# Mutating an antibody Fv against the RNA-binding protein KhpA

An arginine stands on a β-strand of the bacterial RNA-binding protein KhpA, offering a partner a positive charge, hydrogen-bond donors and a long aliphatic stem. The site around it combines strands, helices and loops.

KhpA sequence: MKEFVEYIIKSLVEHPEDVSVSESTGEKSIVLEIRVKESDIGLVVGRQGNTIMSVRRLVNAVGRKQGKTVRVSIIE

Starting antibody Fv: VH: QVQLVQSGAEVKKPGASVKVSCKAFGYTFTSYYMHWVRQAPGQGLEWVGWIILNDGQTNYAQKFQGRVTMTRDTSISTAYMELSRLRSDDTAVYYCARKSFSNSADVIWGQGTMVTVSS VL: DIQMTQSPSSVSASVGDRVTIACRASESVYDYLNWYQQRPGKAPQLLIYAADKLASGVPSRFSGSGSGTDFTLTINSLQPEDFATYYCQQDDYGQVTFGGGTKLEIK

A model of the two together, with the target as the first chain:
């Protein structure tokens, strides 16, 4: 799911060359960390937070099939 | 040392507006959300909204939509919350709280501003 | 809007006791659930973020658990300084909601 999230975020930002997504998998959880240029954070969050909330819902639907919760964080 | 300093207490009449300021010290101002949270005397915490400090995007609690305006002036590292058409149940301490985009543990609160609305 | 229901609204306990406080969301908030402590006359302070992670400088007697809709804050071996009001908060970068608070009174 890391590549999928990375593709989506690169499509949303002004500086896709600065985007990276890291994925860490534990027994009960998956952690995704989204790195973007600071000036692009607003584009990732989206109006009223709608974009990042949609990403979280989608990756948690995927994680639920594997019995895992997916945590998504934006990092700088 | 990161610090948020809020403007002083205000007493207002019903129907007026109030504008509370929150000045940031010791860090790059534009890299954060500024949340506004209020607390009526003896009551719990109530979220009013947030502003993304780099671009000015806002998100308000539904209860305050149409009465609140959040702004910032990046040249003086200051965020503002203006609440209009005040009524007695707007009497509260209003806090600003800076929150990092990247680290959910990175949150700093202002000291609070008492706003009293009385006839 | 997501509603956060917190119980109990108040609790009295003795130093050394174990206290649990519950928080329920009206829909899944995944693990975007925080716990705050507020001492009388002070601004809130973060205790727990991401449901179960301790904020910097928070004693290990505090712990959080849960995901989705049901969350618990636990205080082991209660200390006199733990007299405060505790709030859960969901914060998913969209709308933010606090629970109604739990006032902890120490006998």
């Amino acid at each position: 799911m890391k590549e999928f999230v990375e593709y989506i975020i690169k499509s949303l930002v002004e500086h896709p060359e600065d985007v990276s997504v890291s994925e860490s998998t534990g027994e009960k959880s998956i952690v995704l960390e989204i790195r973007v240029k600071e000036s692009d954070i607003g584009l990732v969050v989206g109006r009223q937070g709608n974009t990042i909330m949609s990403v979280r819902r989608l990756v948690n639907a995927v994680g639920r099939k594997q019995g895992k919760t997916v945590r998504v964080s934006i990092i700088e | 040392q990161v610090q948020l300093v809020q403007s002083g207490a205000e007493v207002k009449k019903p129907g007026a507006s109030v504008k509370v300021s929150c000045k940031a010290f010791g860090y790059t101002f534009t890299s954060y959300y500024m949340h506004w949270v209020r607390q009526a005397p003896g009551q719990g915490l109530e979220w009013v909204g947030w502003i993304i400090l780099n671009d000015g995007q806002t998100n308000y609690a539904q209860k305050f939509q149409g009465r609140v305006t959040m702004t910032r002036d990046t040249s003086i590292s200051t965020a503002y919350m203006e609440l209009s058409r005040l009524r007695s149940d707007d009497t509260a301490v209003y806090y600003c709280a800076r929150k990092s985009f990247s680290n959910s543990a990175d949150v700093i609160w202002g000291q609070g501003t008492m706003v009293t609305v009385s006839s | 809007d997501i509603q956060m229901t917190q119980s109990p609204s108040s609790v009295s306990a003795s130093v050394g006791d174990r206290v649990t406080i519950a928080c329920r969301a009206s829909e899944s908030v995944y693990d975007y659930l925080n716990w705050y402590q507020q001492r009388p006359g002070k601004a809130p302070q973060l205790l727990i973020y991401a449901a179960d992670k301790l904020a910097s400088g928070v004693p290990s007697r505090f712990s959080g658990s849960g995901s989705g809709t049901d969350f618990t804050l636990t205080i082991n071996s209660l200390q006199p300084e733990d007299f405060a009001t505790y709030y859960c908060q969901q914060d998913d970068y969209g709308q933010v909601t606090f629970g109604g608070g739990t006032k902890l009174e120490i006998k």

Residues are numbered sequentially along each chain, so this arginine is KhpA R71. HC and LC denote the binder's heavy and light chains. Every structure and every effect on binding described here came from calculation rather than experiment. In each round, a script mutated the running best, and the variant replaced it only if predicted to bind better.

## Round 1: LC D31S/L33F/G94P

LC D31S/L33F/G94P was predicted to weaken binding. It removed a charge and added a ring in CDR-L1, and put a rigid proline in CDR-L3. Neither this variant nor the starting design could be placed reliably on KhpA, so contacts could not explain the result.

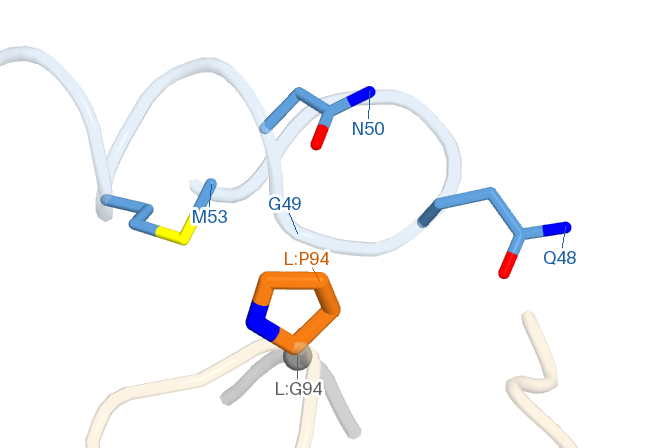
LC G94P near KhpA Q48, G49 and M53, with the old residue in gray, the new in orange and target residues in blue. Here and below, any dashes link polar atoms that lie close in one sampled model; a bond that most other predictions lack is treated as absent in the text.

## Round 2: HC N54K/S102F and LC D31W

With HC N54K/S102F and LC D31W, the Fv was predicted to bind worse. CDR-H2 gained a positive charge, and CDR-H3 and CDR-L1 gained aromatic bulk, but the binding mode stayed uncertain.

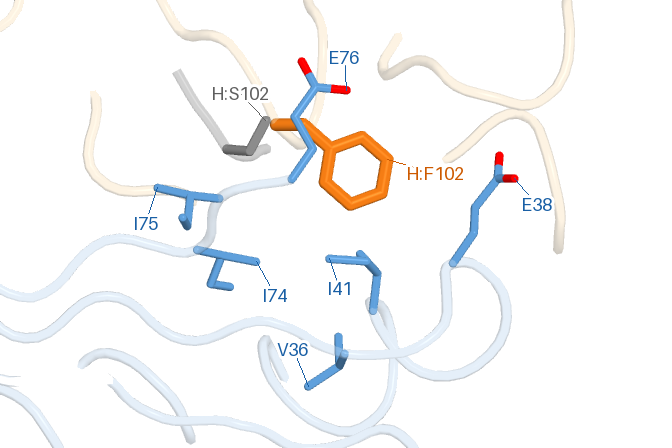
HC S102F near KhpA I41, I74 and E76.

## Round 3: HC N59P and LC D92R

HC N59P and LC D92R together were predicted to weaken binding. Proline removed a backbone donor in CDR-H2, and arginine reversed a charge in CDR-L3. No dependable model showed which mattered.

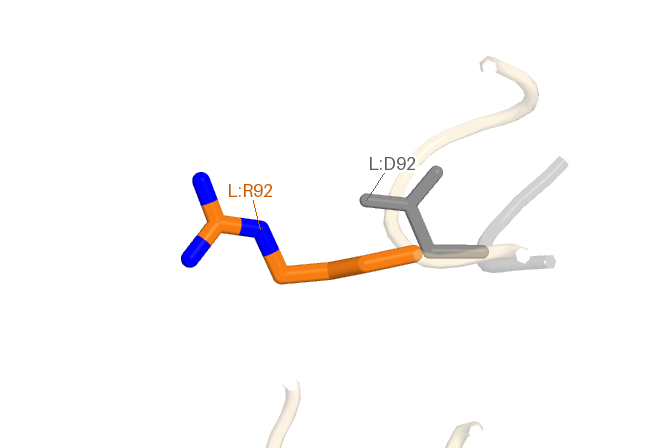
LC D92R, with the old binder overlaid on the new pose and no target residue near enough to draw.

## Round 4: HC S31T and LC Y32M

The variant carrying HC S31T and LC Y32M was predicted to bind worse. It added a methyl group in CDR-H1 and traded a CDR-L1 phenol for a flexible thioether. Its contacts remained unresolved.

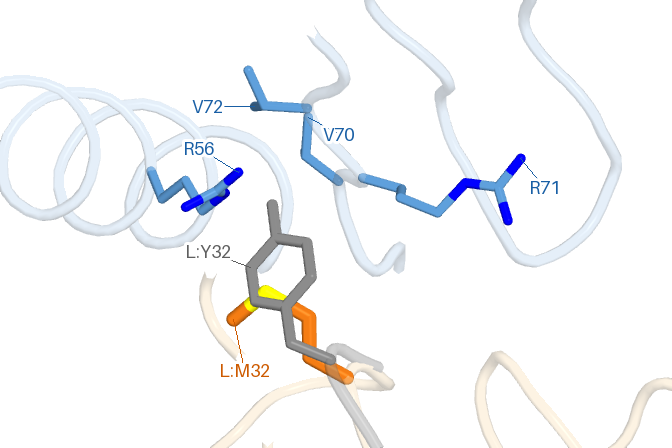
LC Y32M near KhpA R56, V70, R71 and V72.

## Round 5: HC S31N/N59L and LC G94V

For HC S31N/N59L with LC G94V, the prediction was weaker binding. An amide entered CDR-H1, and aliphatic groups entered CDR-H2 and CDR-L3, without settling how the Fv sat on KhpA.

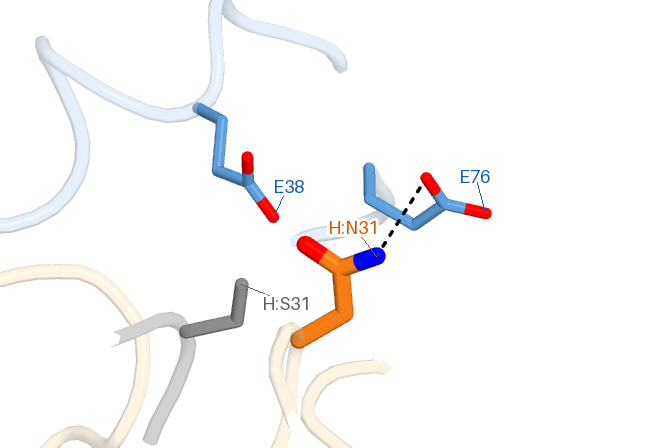
HC S31N near KhpA E38 and E76.

## Round 6: HC S100H and LC Y32G/Y93I

HC S100H with LC Y32G/Y93I was predicted to bind worse. CDR-H3 gained an imidazole while CDR-L1 and CDR-L3 each lost a ring. The complex was too uncertain to interpret.

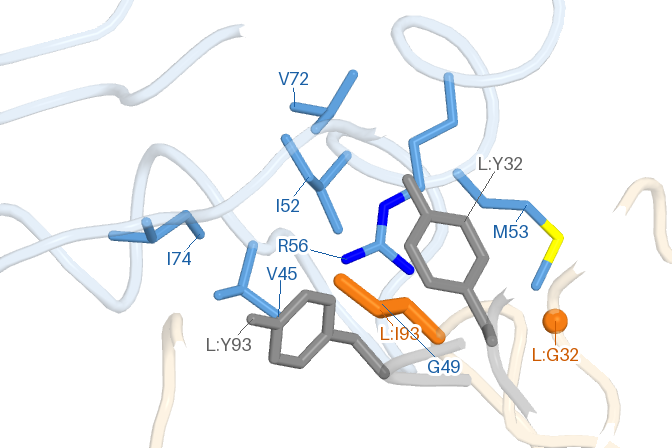
LC Y32G/Y93I near KhpA V45, I52, M53 and R56.

## Round 7: HC F101R/S102T and LC Y32D

Combining HC F101R/S102T with LC Y32D was predicted to weaken binding. Charges replaced aromatic rings in CDR-H3 and CDR-L1, again with no trustworthy contacts to compare.

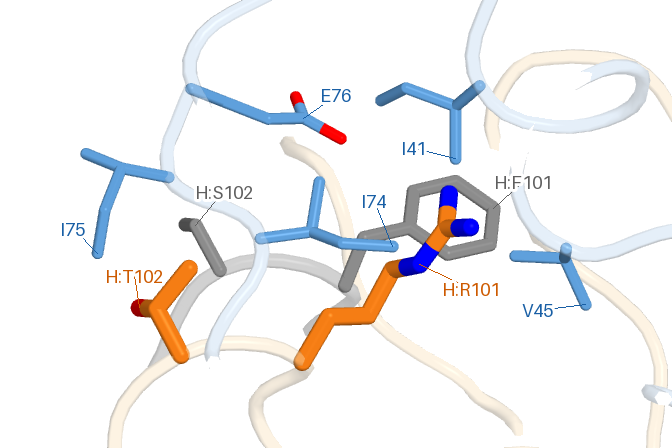
HC F101R/S102T near KhpA I41, V45 and I74.

## Round 8: HC Q57Y and LC Y30L/D31Q

Weaker binding was predicted for HC Q57Y with LC Y30L/D31Q. CDR-H2 gained a ring, CDR-L1 lost a ring and a charge, and the orientation remained in doubt. The starting design was still the running best.

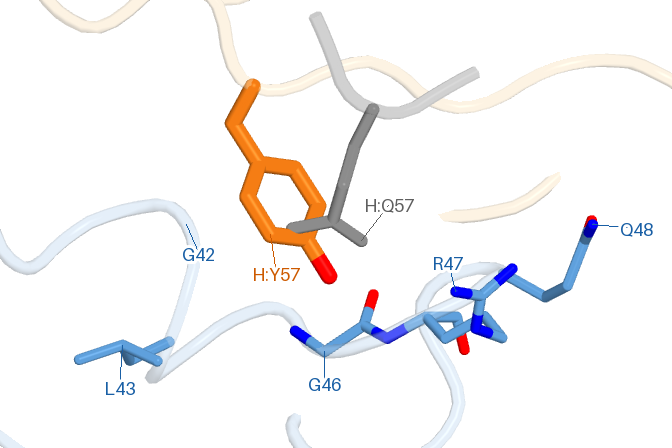
HC Q57Y near KhpA G42, G46 and Q48.

## Round 9: LC Y93F

LC Y93F was predicted to strengthen binding and became the running best. The Fv now took up a well-defined position, with LC F93 of CDR-L3 resting against KhpA I52. Only a hydroxyl had been removed, which suggested that this hydrophobic helix surface suited a wholly nonpolar ring.

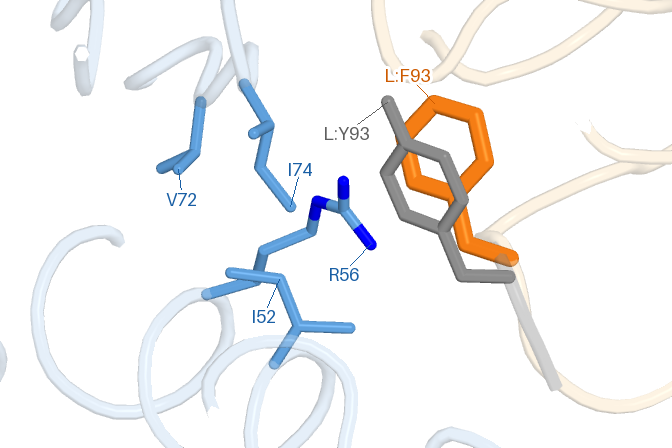
LC Y93F near KhpA I52, R56, V72 and I74.

## Round 10: HC N54Y/D55S/N103A

HC N54Y/D55S/N103A was predicted to bind far better and was carried forward. In CDR-H2, HC N54 had lain against KhpA E38, and the larger tyrosine covered S39 too. HC D55 had only grazed KhpA G42; serine made no lasting contact but removed a charge near an acidic patch.

In CDR-H3, HC N103 had brushed KhpA R71 and S73, whereas alanine packed against R71 and hydrogen-bonded to S73 through its own backbone. HC S102 gained a main-chain pairing with KhpA I74, so the smaller neighbor may have let the loop approach the strand. Elsewhere, HC Q57 bonded to the KhpA G46 backbone, and KhpA R71 met LC Y32 and no longer lay near the like-charged LC K53. No single mutation could be credited.

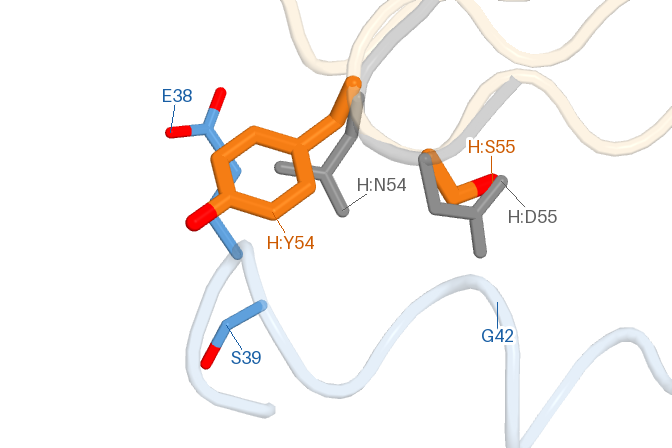
HC N54Y/D55S near KhpA E38, S39 and G42.

## Round 11: HC S31Y/Q57S and LC Y32W

HC S31Y/Q57S with LC Y32W was predicted to weaken binding greatly. In the running best, HC S31 hydrogen-bonded to KhpA E38 and E76, and HC Q57 reached the KhpA G46 backbone. LC Y32 lay against KhpA R56 and R71, bonding to R56 and the backbones of V70 and V72. The variant could no longer be placed reliably and was discarded. Altering the reach of these polar groups plausibly disrupted their bonds.

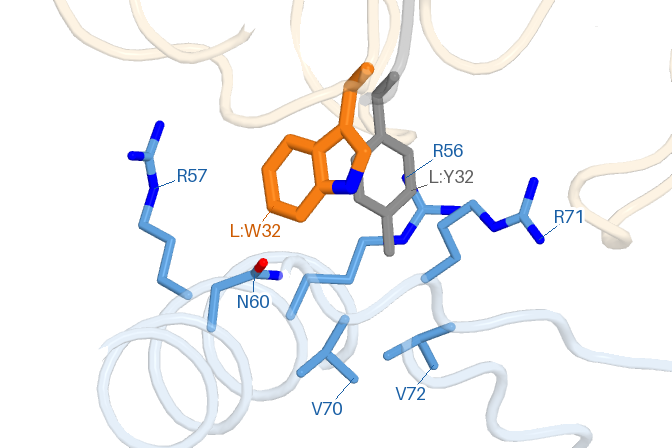
LC Y32W near KhpA R56, V70, R71 and V72.

## Round 12: HC Y33L/A105G

Predicted to bind better, HC Y33L/A105G became the running best. HC Y33 in CDR-H1 had skimmed KhpA V45, while leucine made no steady contact, nor did either residue at HC 105 in CDR-H3. The benefit was therefore probably indirect. LC F93 now reached KhpA V45, and the LC D91 backbone bonded to KhpA R56. However, HC T30 and the HC S31 backbone lost bonds to KhpA E38, and HC W50 left KhpA Q48.

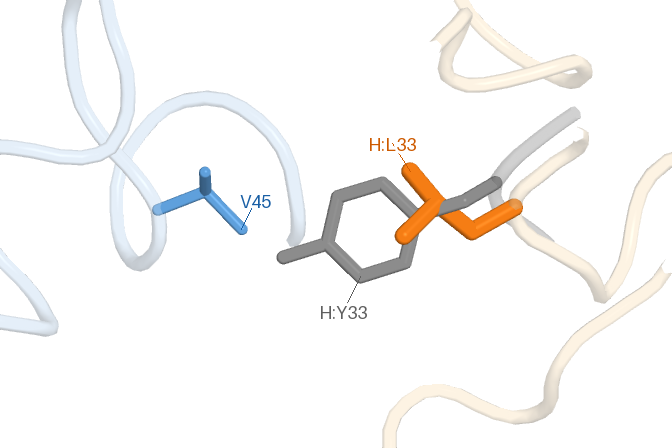
HC Y33L near KhpA V45.

## Round 13: HC T30Y/A103Y and LC D92V

The Fv with HC T30Y/A103Y and LC D92V was predicted to bind much worse and was dropped. HC Y30 met KhpA E38 more fully than threonine had. HC Y103 leaned on KhpA R71 but lacked alanine's backbone bond to S73. LC V92 exchanged contact with KhpA M53 for a backbone bond to R56, which LC D91 lost.

Despite gains at KhpA Q48, R56 and R57, LC D31 and Y32 lost their bonds to KhpA T69 and V70, respectively. The new contacts apparently did not repay the hydrogen bonds lost along the strand.

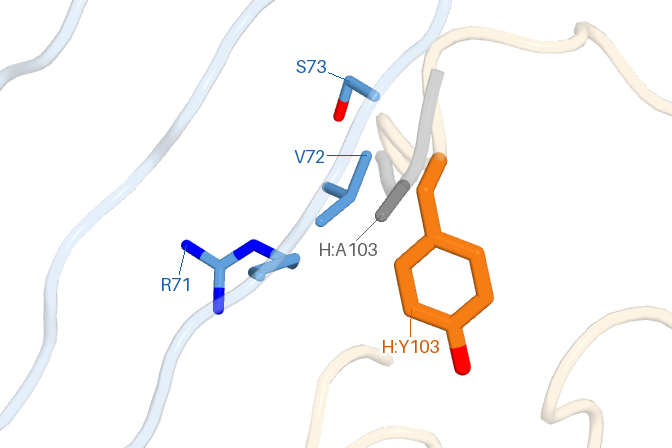
HC A103Y near KhpA R71, V72 and S73.

## Round 14: LC D31N

LC D31N was predicted to strengthen binding and was kept. The CDR-L1 aspartate had formed a salt bridge with KhpA R71 and a hydrogen bond to T69. Asparagine replaced the salt bridge with a hydrogen bond, retained the other contacts and also packed against T69. A neutral amide of similar size may have fitted more closely while costing less to desolvate.

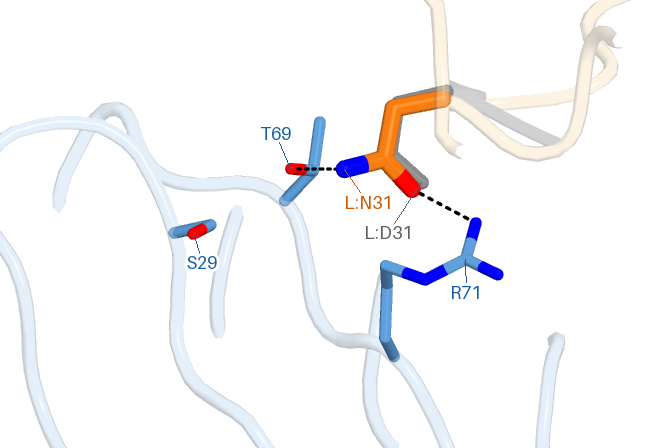
LC D31N near KhpA S29, T69 and R71.

## Round 15: LC D91E/F93S

Much weaker binding was predicted for LC D91E/F93S, so the running best stood. The LC D91 backbone had bonded to KhpA R56, and LC F93 had covered KhpA V45, I52 and M53. The variant lacked a credible binding mode. Stripping the ring from that hydrophobic patch was a likely cause, although the longer acid may have contributed.

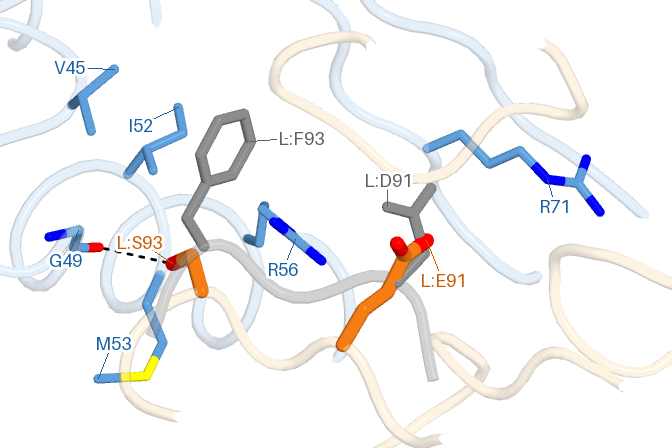
LC D91E/F93S near KhpA V45, I52, M53 and R56.

## Round 16: LC N31W

LC N31W was predicted to weaken binding sharply and was not kept. Tryptophan lay across KhpA S29, T69 and R71 but made none of asparagine's hydrogen bonds. LC Y30 also left KhpA R56, while LC Y32 and HC F101 lost bonds to the backbones of KhpA V70 and I74, respectively. The bulky indole seemed to pry the Fv from the strand.

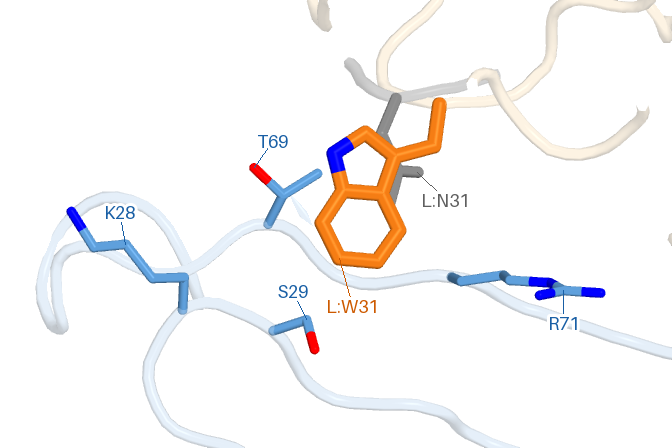
LC N31W near KhpA S29, T69 and R71.

## The design with HC Y33L/N54Y/D55S/N103A/A105G and LC D31N/Y93F

The round 14 design was the best overall. It was predicted to bind far better than the start, with a confidently modelled interface.

Final sequence: VH: QVQLVQSGAEVKKPGASVKVSCKAFGYTFTSYLMHWVRQAPGQGLEWVGWIILYSGQTNYAQKFQGRVTMTRDTSISTAYMELSRLRSDDTAVYYCARKSFSASGDVIWGQGTMVTVSS VL: DIQMTQSPSSVSASVGDRVTIACRASESVYNYLNWYQQRPGKAPQLLIYAADKLASGVPSRFSGSGSGTDFTLTINSLQPEDFATYYCQQDDFGQVTFGGGTKLEIK

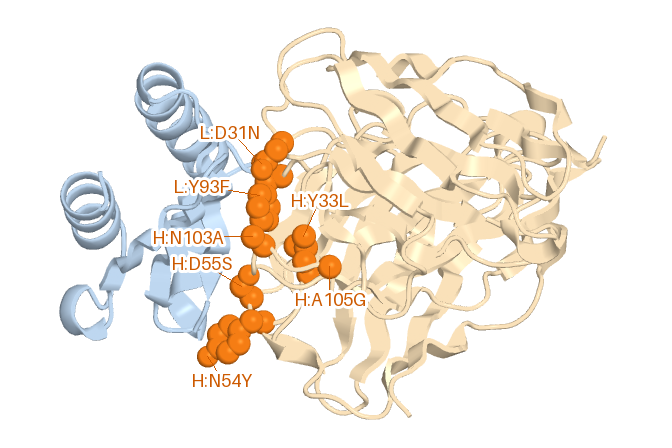
The final complex, with KhpA in pale blue, the Fv in pale orange and side chains that differ from the start as orange spheres.

## What KhpA wants from a binder

The predictions favored close hydrogen bonding along the KhpA strand from T69 to I74. A compact amide at LC 31 engaged T69 and R71, and tyrosine at LC 32 reached the strand's backbone. HC F101, S102 and the small A103 bonded through their main chains.

On the helical side, they favored phenylalanine at LC 93 over KhpA V45, I52 and M53, with hydrophobic HC W50 and HC I52 also covering V45. Tyrosines at HC 54 and LC 30 lay over KhpA E38 and S39 and over R56 and R57, respectively. A small hydroxyl at HC 31 and a long amide at HC 57 supplied further hydrogen bonds. Only LC 31 and LC 93 were mutated alone, so the other preferences were less certain.

The predictions disfavored tryptophan at LC 31, and combinations that put bulk at HC 103, replaced LC Y32 or removed the ring at LC 93. At this site, extra bulk was a poor trade wherever it cost hydrogen bonds to the strand.